Minibinder variants against a VWA domain-containing protein from Actinomycetota

The binder covered a mostly helical surface on its target, a VWA domain-containing protein from Actinomycetota. One target helix offered a strip of leucine, glycine, valine and alanine bordered by arginines, and nearby loops added acidic side chains, a proline and a tyrosine. The 64-residue minibinder laid two of its helices over this patch.

Target sequence: MTNIPNPKITHMYILVDRSGSMESIANDVIGGFNTTISDQQANGPDAKLTVIQFDSQDPAAVMCAGIPILEMNRLDRSTYQPRGGTPLLDATGLLIGRIRVEQAARVANGLAEEDVVFITITDGQENQSREYNLARITQLVNECKAAGWTFVYMSADINAYADAAAMGYDRGSTQHFAATADGAGKAFTSMSRNMSNMRDKKRRMEEFDSREFFETGKDAEDNS

Starting binder sequence: MTSREREAEFLFDFARRFARKGSAPAVELVLAELKKIIRDLGSPKIMRAYFRVREEVREFLRRR

This is the structural model for those sequences.
């Protein structure tokens, strides 16, 4: 089977924790983003990026929305300044809602749904949500997984795997990382490599098991 | 304004912008999905706003 140009767009929706504790690795997060952007640009034009930051002042602060990967600029500290608390459940629920409306609009215009990849990057546990509870988020995540979305969870928190599982993320699509340059760097490298693998398989019309997104990176982050 | 009120307004604006170029059937599909999302936010005030926006959008489609 030959690769057909732009058969489907991969839309990376990245939900980034902007809570105050993220300051200790802010440069590493920016560096990881920029490396990921470069890698995905090299993989081809069939991707878009939406980046949403969340903290207690704003659980849905847009950094960029639906930017074609080849048009994406490097990020820097002017666009990522950690503060506040961690309303993770609200941030998750609000972004799921936006994605559902956006994808419905594409289908209504006769376009194919995009391949939605929902990536959460955090260093802490939920502590500030007022609108969504865990049961509702788990229900939403499971519904969206059944609709074909890929859910990826990257967390510097020691309870990353338990927290992700409670929200409906699969163990194989969860990556703990040490809150250090090396830990963050390995996690973003693993995420970027697996994203490229997913995009390559989608172009070839091959199956990608979205439950096992991080299969090669899991043991490495546990030792960091 | 609460986080869910801000999000609802974002989505209402999205639906208004979509109505400028989308076909009437396409706009109705977006309004139907929007209704589900707005109901999930769980606010009677926001649901009333949804119905006002839906009528606003439908009227625009009739004149467009």
């Amino acid at each position: 089977m030959t690769n057909i140009p732009n058969p489907k767009i991969t839309h990376m929706y990245i939900l980034v924790d902007r809570s105050g504790s993220m300051e200790s690795i802010a440069n590493d997060v920016i560096g990881g983003f920029n490396t990921t952007i470069s890698d995905q640009q090299a993989n081809g034009p069939d991707a878009k990026l939406t980046v949403i930051q969340f903290d207690s002042q704003d659980p849905a602060a847009v950094m960029c929305a639906g930017i074609p990967i080849l048009e994406m600029n490097r990020l820097d500290r002017s666009t990522y300044q950690p503060r506040g608390g961690t309303p993770l459940l609200d941030a998750t629920g609000l972004l799921i809602g936006r994605i559902r409306v956006e994808q419905a609009a594409r289908v209504a215009n006769g376009l194919a749904e995009e391949d939605v990849v929902f990536i959460t990057i955090t260093d802490g546990q939920e502590n500030q949500s007022r609108e969504y509870n865990l049961a509702r988020i788990t229900q939403l995540v499971n519904e969206c997984k059944a609709a074909g979305w890929t859910f990826v969870y990257m967390s510097a928190d020691i309870n990353a795997y338990a927290d992700a599982a409670a929200m409906g993320y699969d163990r194989g699509s969860t990556q703990h990382f040490a809150a250090t340059a090396d830990g963050a760097g390995k996690a973003f490298t693993s995420m970027s490599r697996n994203m490229s693998n997913m995009r390559d398989k989608k172009r070839r019309m091959e199956e990608f098991d979205s439950r096992e997104f991080f299969e090669t990176g899991k043991d490495a982050e546990d030792n960091s | 304004m609460t986080s869910r009120e801000r999000e609802a307004e974002f989505l209402f604006d999205f639906a208004r912008r979509f109505a400028r170029k989308g076909s009437a059937p396409a706009v109705e599909l977006v309004l139907a999905e929007l209704k589900k999302i707005i109901r999930d936010l769980g606010s009677p005030k926001i649901m009333r706003a949804y119905f006002r926006v839906r009528e606003e959008v439908r009227e625009f489609l009739r004149r467009r």

All structures and effects here were computed rather than measured, with each outcome resting on how a structure prediction model scored the interface. Every variant was built on the best design so far and compared with it.

The first variant changed binder Ser3 to Lys in helix 1, where the serine had rested against Pro59 in a target loop. Computed binding went down. The model could not place this variant with confidence, so no new contacts were available to explain the drop.

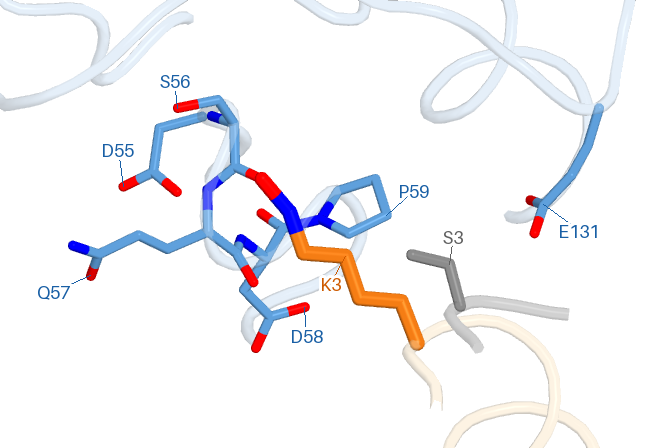
Binder Ser3 to Lys near target Asp58, Pro59 and Glu131, with the old side chain in gray, the new one in orange and target residues in blue. Here and below, any dashes link polar atoms that lie close in one sampled model; the text follows the consensus of the predictions, so the two can differ.

Two mutations in binder helix 2 came together, Leu34 to Val and Leu41 to Glu. Leu34 had only grazed target Val101, and Leu41 had lightly touched target Leu94 and Tyr132. The pair was inferior to the starting design by the score, and no reliable pose emerged. A charge beside nonpolar target residues may have been costly, or the leucines may have supported the binder's own fold, but neither mutation was tested alone.

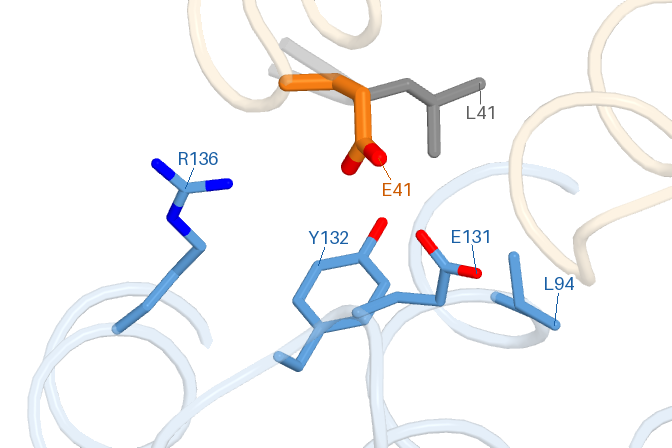
Binder Leu41 to Glu near target Leu94 and Tyr132, with the variant laid onto the earlier design's pose.

In binder helix 1, Glu7 to Arg was combined with Phe10 to Glu. Glu7 had lain against target Leu94 and formed a salt bridge with target Arg98, which the Phe10 ring also touched. Together the mutations were expected to hurt. The binder's placement became uncertain. Repulsion between the new arginine and target Arg98 was a plausible cause, as was the loss of the ring.

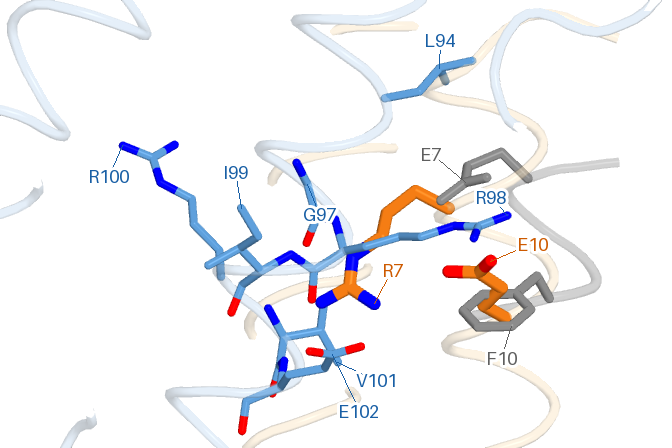
Binder Glu7 to Arg and Phe10 to Glu near target Leu94 and Arg98, overlaid on the earlier design's pose.

Binder Glu7 to Asp kept the negative charge that had paired with target Arg98 and removed one methylene from the side chain touching target Leu94. Computed binding fell below that of the starting design. Although there was no dependable pose to inspect, the result suggested that charge alone was insufficient and that glutamate's reach mattered too.

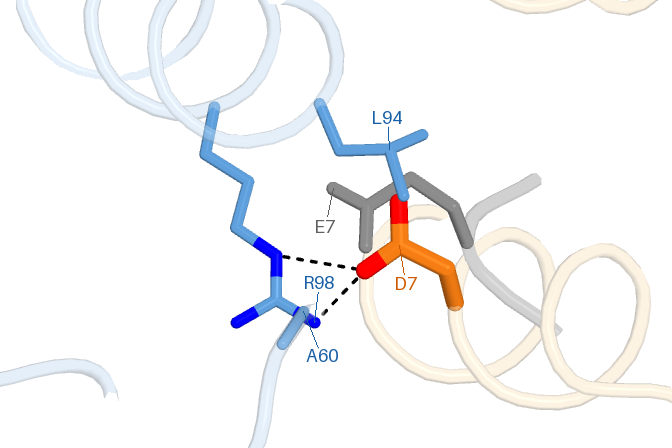
Binder Glu7 to Asp, shown with target Ala60, Leu94 and Arg98.

Another variant paired binder Phe18 to Thr in helix 1 with Ile37 to Gln in helix 2. Phe18 had covered target Ala105 and Asn109, while Ile37 had sat against target Gly97, Arg100 and Val101. The score was about unchanged, and the starting design was kept. Thr18 only brushed the target, and Gln37 retained just the Gly97 contact. Elsewhere, binder Val30 and Asp40 gained contacts with target Ala104 and Tyr132, respectively, while binder Glu7 and Leu29 lost theirs with target Leu94 and Ala108. These gains and losses may have offset each other.

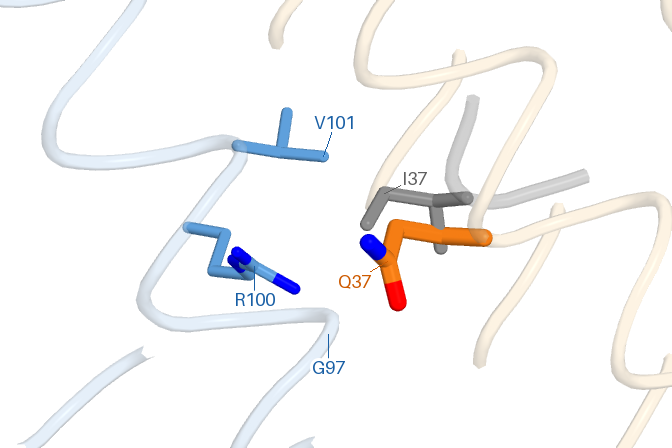
Binder Ile37 to Gln, shown with target Gly97, Arg100 and Val101.

Binder Gly22 to Ser altered the loop between the two helices, where the glycine had made marginal contact with target Asn109. This variant was far superior by the score and became the best design so far. Ser22 formed a hydrogen bond with that asparagine, which probably anchored this end of the interface. Serine is also less flexible than glycine and may have steadied the loop.

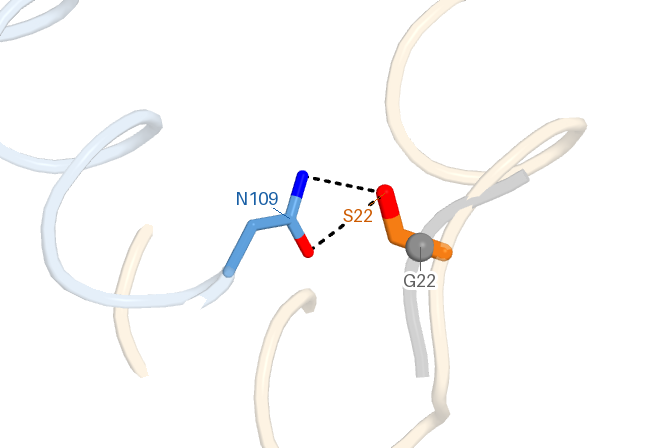
Binder Gly22 to Ser beside target Asn109.

With Ser22 carried forward, binder Glu7 to Met put a flexible nonpolar side chain where glutamate had touched target Leu94 and paired with target Arg98. Computed binding went down sharply. Met7 lay against target Leu94 and Gly97, but the salt bridge was gone, the pose shifted, and binder Ser3 lost contact with target Pro59. The charge pair may have helped hold helix 1 in register.

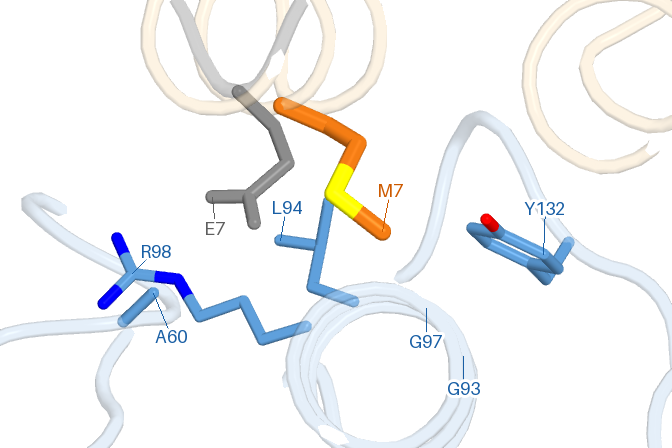
Binder Glu7 to Met, shown with target Leu94, Gly97 and Arg98.

Binder Phe10 to Gly removed the ring that had leaned on target Arg98. The mutation was expected to hurt considerably. Gly10 made no consistent contact with the target, and binder Glu33 lost a salt bridge it had been making with target Arg100. Aromatic rings sit favorably against arginine, so losing this one was a likely cause, perhaps compounded by glycine's tendency to destabilize helices.

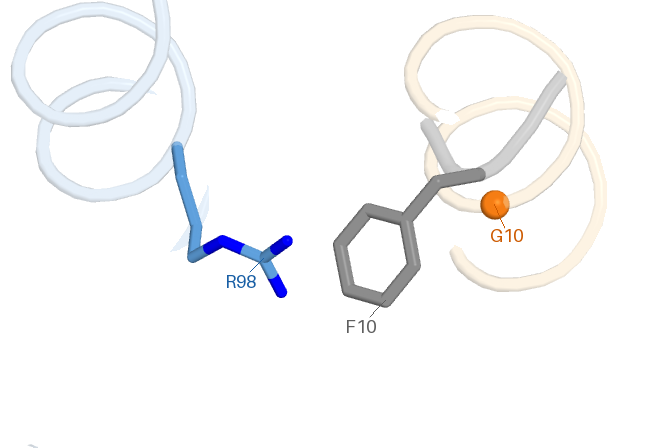
Binder Phe10 to Gly beside target Arg98.

Binder Glu7 to Met was then combined with Asp40 to Trp in helix 2. Both acids had formed salt bridges, Glu7 with target Arg98 and Asp40 with target Arg136. By the score, the variant was far inferior to the best design so far. Met7 touched target Leu94 and Arg98, while Trp40 spread over target Tyr132, Arg136 and Leu140 and made a backbone hydrogen bond with Arg136. Both salt bridges disappeared, and binder Lys36 came near the like charge of target Arg100. Since Met7 alone had caused a large drop, the tryptophan's own effect remained unclear.

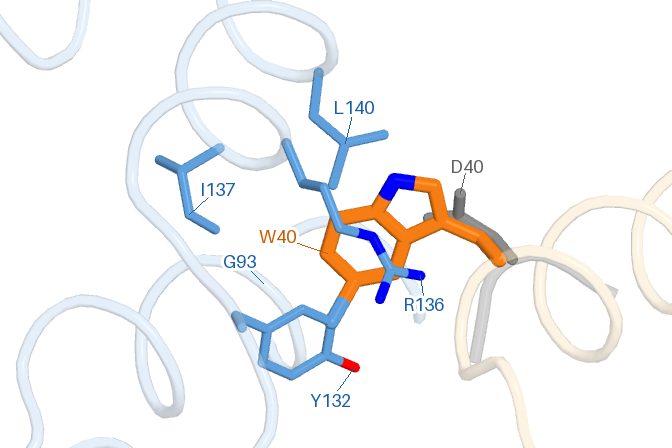
Binder Asp40 to Trp, shown with target Tyr132, Arg136 and Leu140.

Binder Glu7 to Gln replaced the acid beside target Leu94 and Arg98 with a neutral amide of similar size. Computed binding went down. Gln7 still touched target Leu94 and added a hydrogen bond to its backbone, but it could not form the salt bridge. With shape nearly preserved, the missing charge was the likeliest explanation.

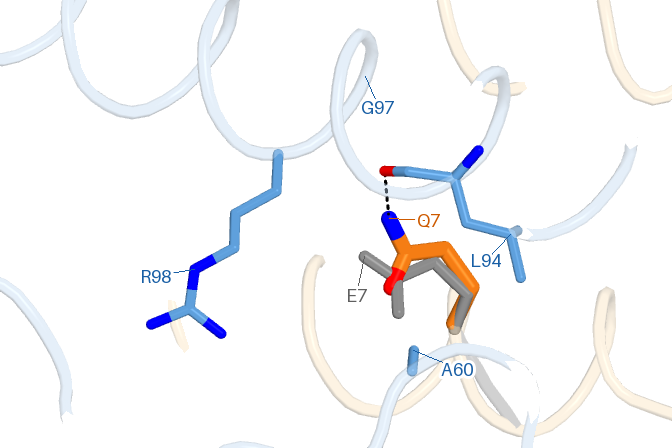
Binder Glu7 to Gln, shown with target Leu94, Gly97 and Arg98.

The next variant carried binder Arg4 to Ser in helix 1 and Leu41 to Met in helix 2. Arg4 had lain along target Glu131, forming a salt bridge and a backbone hydrogen bond, and Leu41 had rested on target Tyr132. The pair was expected to help, and both mutations joined Ser22 in the best design so far. Ser4 kept the backbone bond and made a further hydrogen bond to target Glu131, while Met41 only skimmed target Leu94 and Tyr132. Binder Arg6 lost a salt bridge with target Asp58. A compact hydrogen-bonding residue may have suited the target loop, but the contacts did not clearly explain the gain, and neither mutation could be credited alone.

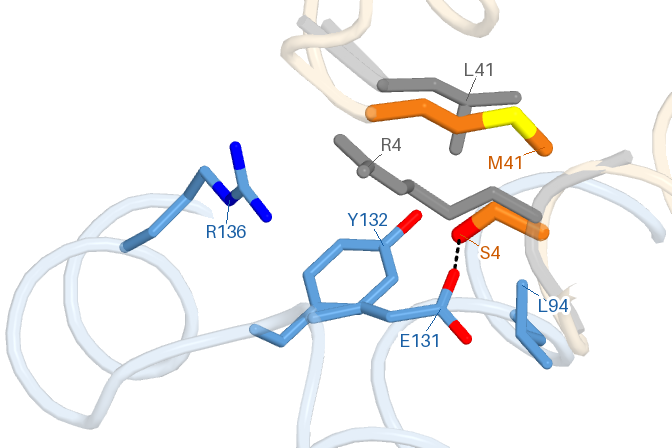
Binder Arg4 to Ser and Leu41 to Met, shown with target Leu94, Glu131 and Tyr132.

Binder Glu7 to Ala and Phe10 to Ala cut both partners of target Arg98, the acid and the ring, down to methyl groups. Computed binding dropped steeply. Ala7 still touched target Leu94, but Ala10 had no lasting contact. Binder Glu33 gained a contact with target Val101, and binder Ser3 lost a backbone hydrogen bond with target Glu131. Leaving target Arg98 without these partners probably accounted for the drop, in line with the single mutations at both positions.

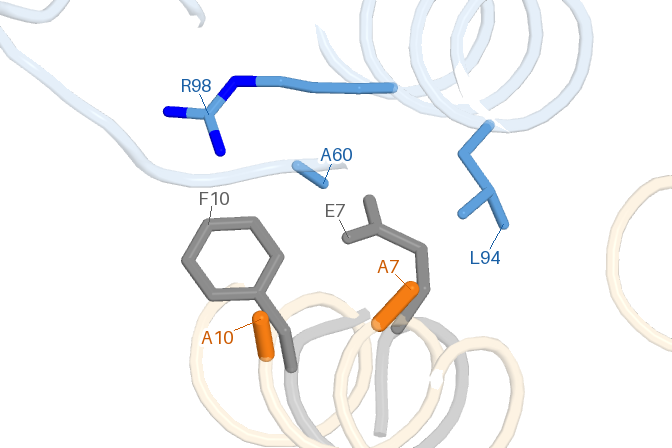
Binder Glu7 to Ala and Phe10 to Ala, shown with target Ala60, Leu94 and Arg98.

Binder Glu7 to Tyr placed an aromatic ring where glutamate had met target Leu94 and Arg98. The variant was far inferior by the score. Tyr7 touched target Ala60, Leu94 and Arg98 and hydrogen-bonded to the Leu94 backbone, and binder Arg6 regained its salt bridge with target Asp58. These additions apparently could not make up for losing the charge pair with Arg98 and the contact between binder Leu11 and target Val101.

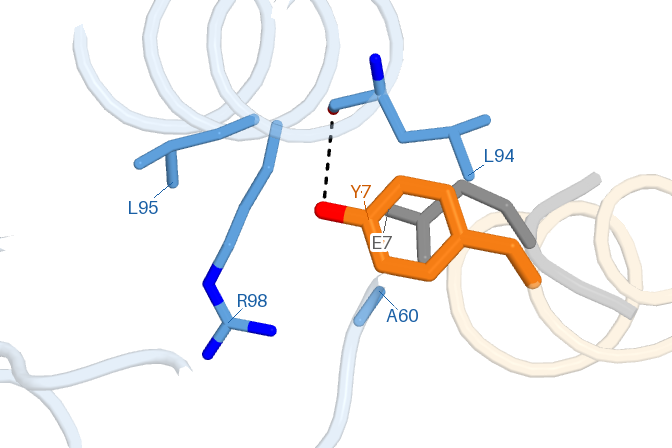
Binder Glu7 to Tyr, shown with target Ala60, Leu94 and Arg98.

Binder Ile37 to Val took one carbon from the side chain seated against target Gly97, Arg100 and Val101. Computed binding went up, and Val37 was carried forward. Valine touched the same target residues, so the contacts alone did not explain the improvement. The smaller branched side chain may have let the helices settle together more comfortably.

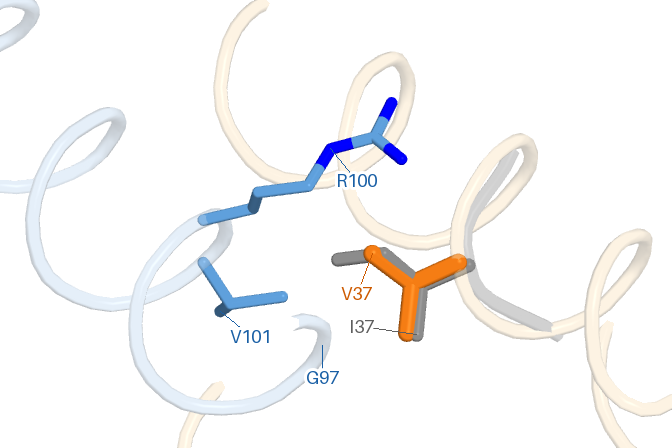
Binder Ile37 to Val, shown with target Gly97, Arg100 and Val101.

At the same site, binder Val37 to Tyr introduced a phenol ring where valine had contacted target Gly97, Arg100 and Val101. This was expected to hurt a great deal. Tyr37 touched target Leu94 and Gly97 and hydrogen-bonded to the Leu94 backbone, giving up the Arg100 and Val101 contacts. Binder Ser3 and Ser4 lost their backbone hydrogen bonds with target Glu131, and binder Asp40 lost the salt bridge it had by then formed with target Arg100. The ring was probably too bulky for this spot and disturbed the wider fit.

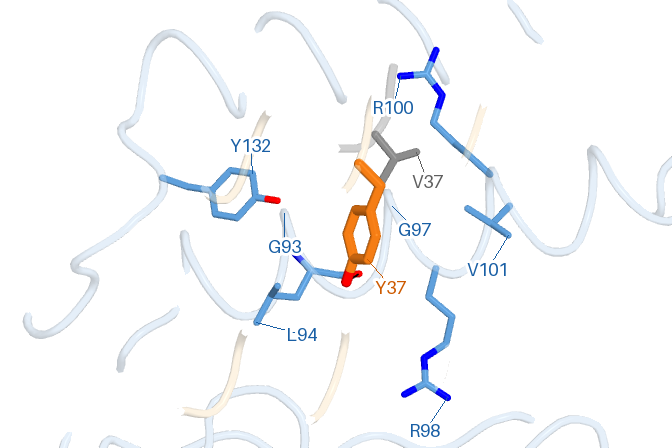
Binder Val37 to Tyr, shown with target Leu94, Gly97, Arg100 and Val101.

Binder Phe10 to Tyr added a hydroxyl to the ring lying against target Arg98. Computed binding stayed about level, and Phe10 was retained. Tyr10 kept the arginine contact, and binder Phe14 picked up a contact with target Glu102. The ring seemed to be the useful feature, with the hydroxyl making little difference.

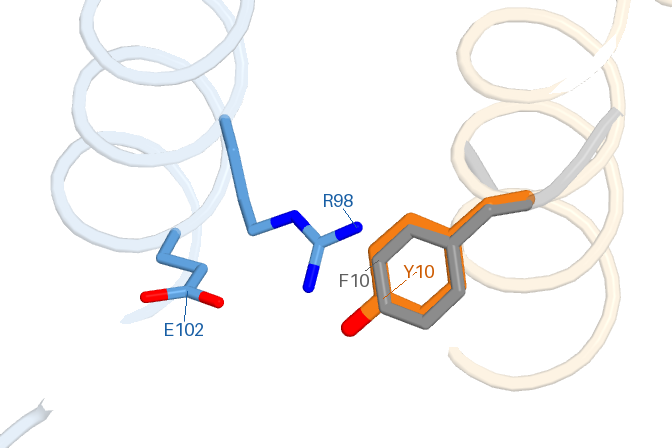
Binder Phe10 to Tyr beside target Arg98 and Glu102.

The best design overall carried Arg4 to Ser, Gly22 to Ser, Ile37 to Val and Leu41 to Met. It was far superior to the starting design by the score, and its interface was predicted with confidence.

Final binder sequence: MTSSEREAEFLFDFARRFARKSSAPAVELVLAELKKVIRDMGSPKIMRAYFRVREEVREFLRRR

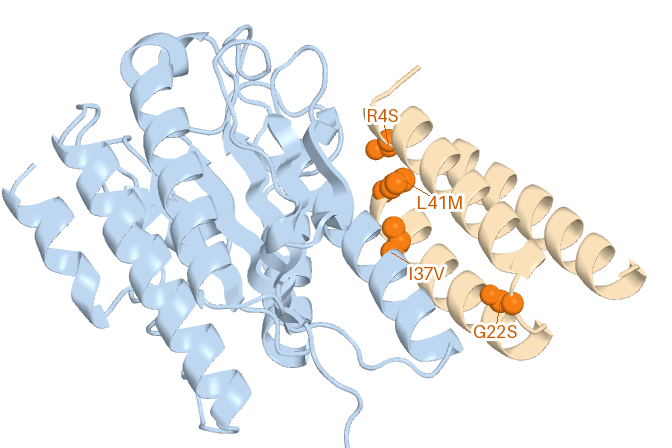
The whole final complex, with the target in pale blue, the binder in pale orange and the side chains that differ from the start as orange spheres.

Taken together, the predictions favored a binder that met target Arg98 with both a glutamate at position 7 and an aromatic ring, phenylalanine or tyrosine, at position 10. They also favored a serine at binder position 22 to hydrogen-bond with target Asn109, and a compact valine at position 37 over target Gly97, Arg100 and Val101. Binder Ser4 and Met41 were favored as a pair, with Ser3 and Ser4 bonding to target Glu131. In the final model, nonpolar binder residues Leu11, Phe14, Phe18, Ala26, Leu29 and Val30 covered the strip formed by target Val101, Ala105 and Ala108, while binder Glu33 and Asp40 paired with target Arg100, though none of these residues was mutated alone.

The predictions argued against shortening or neutralizing binder Glu7, removing the ring at position 10, and placing lysine at position 3 or a bulky tyrosine at position 37. Larger side chains that reached new target residues were not favored when the existing salt bridges to the target's arginines were lost in exchange.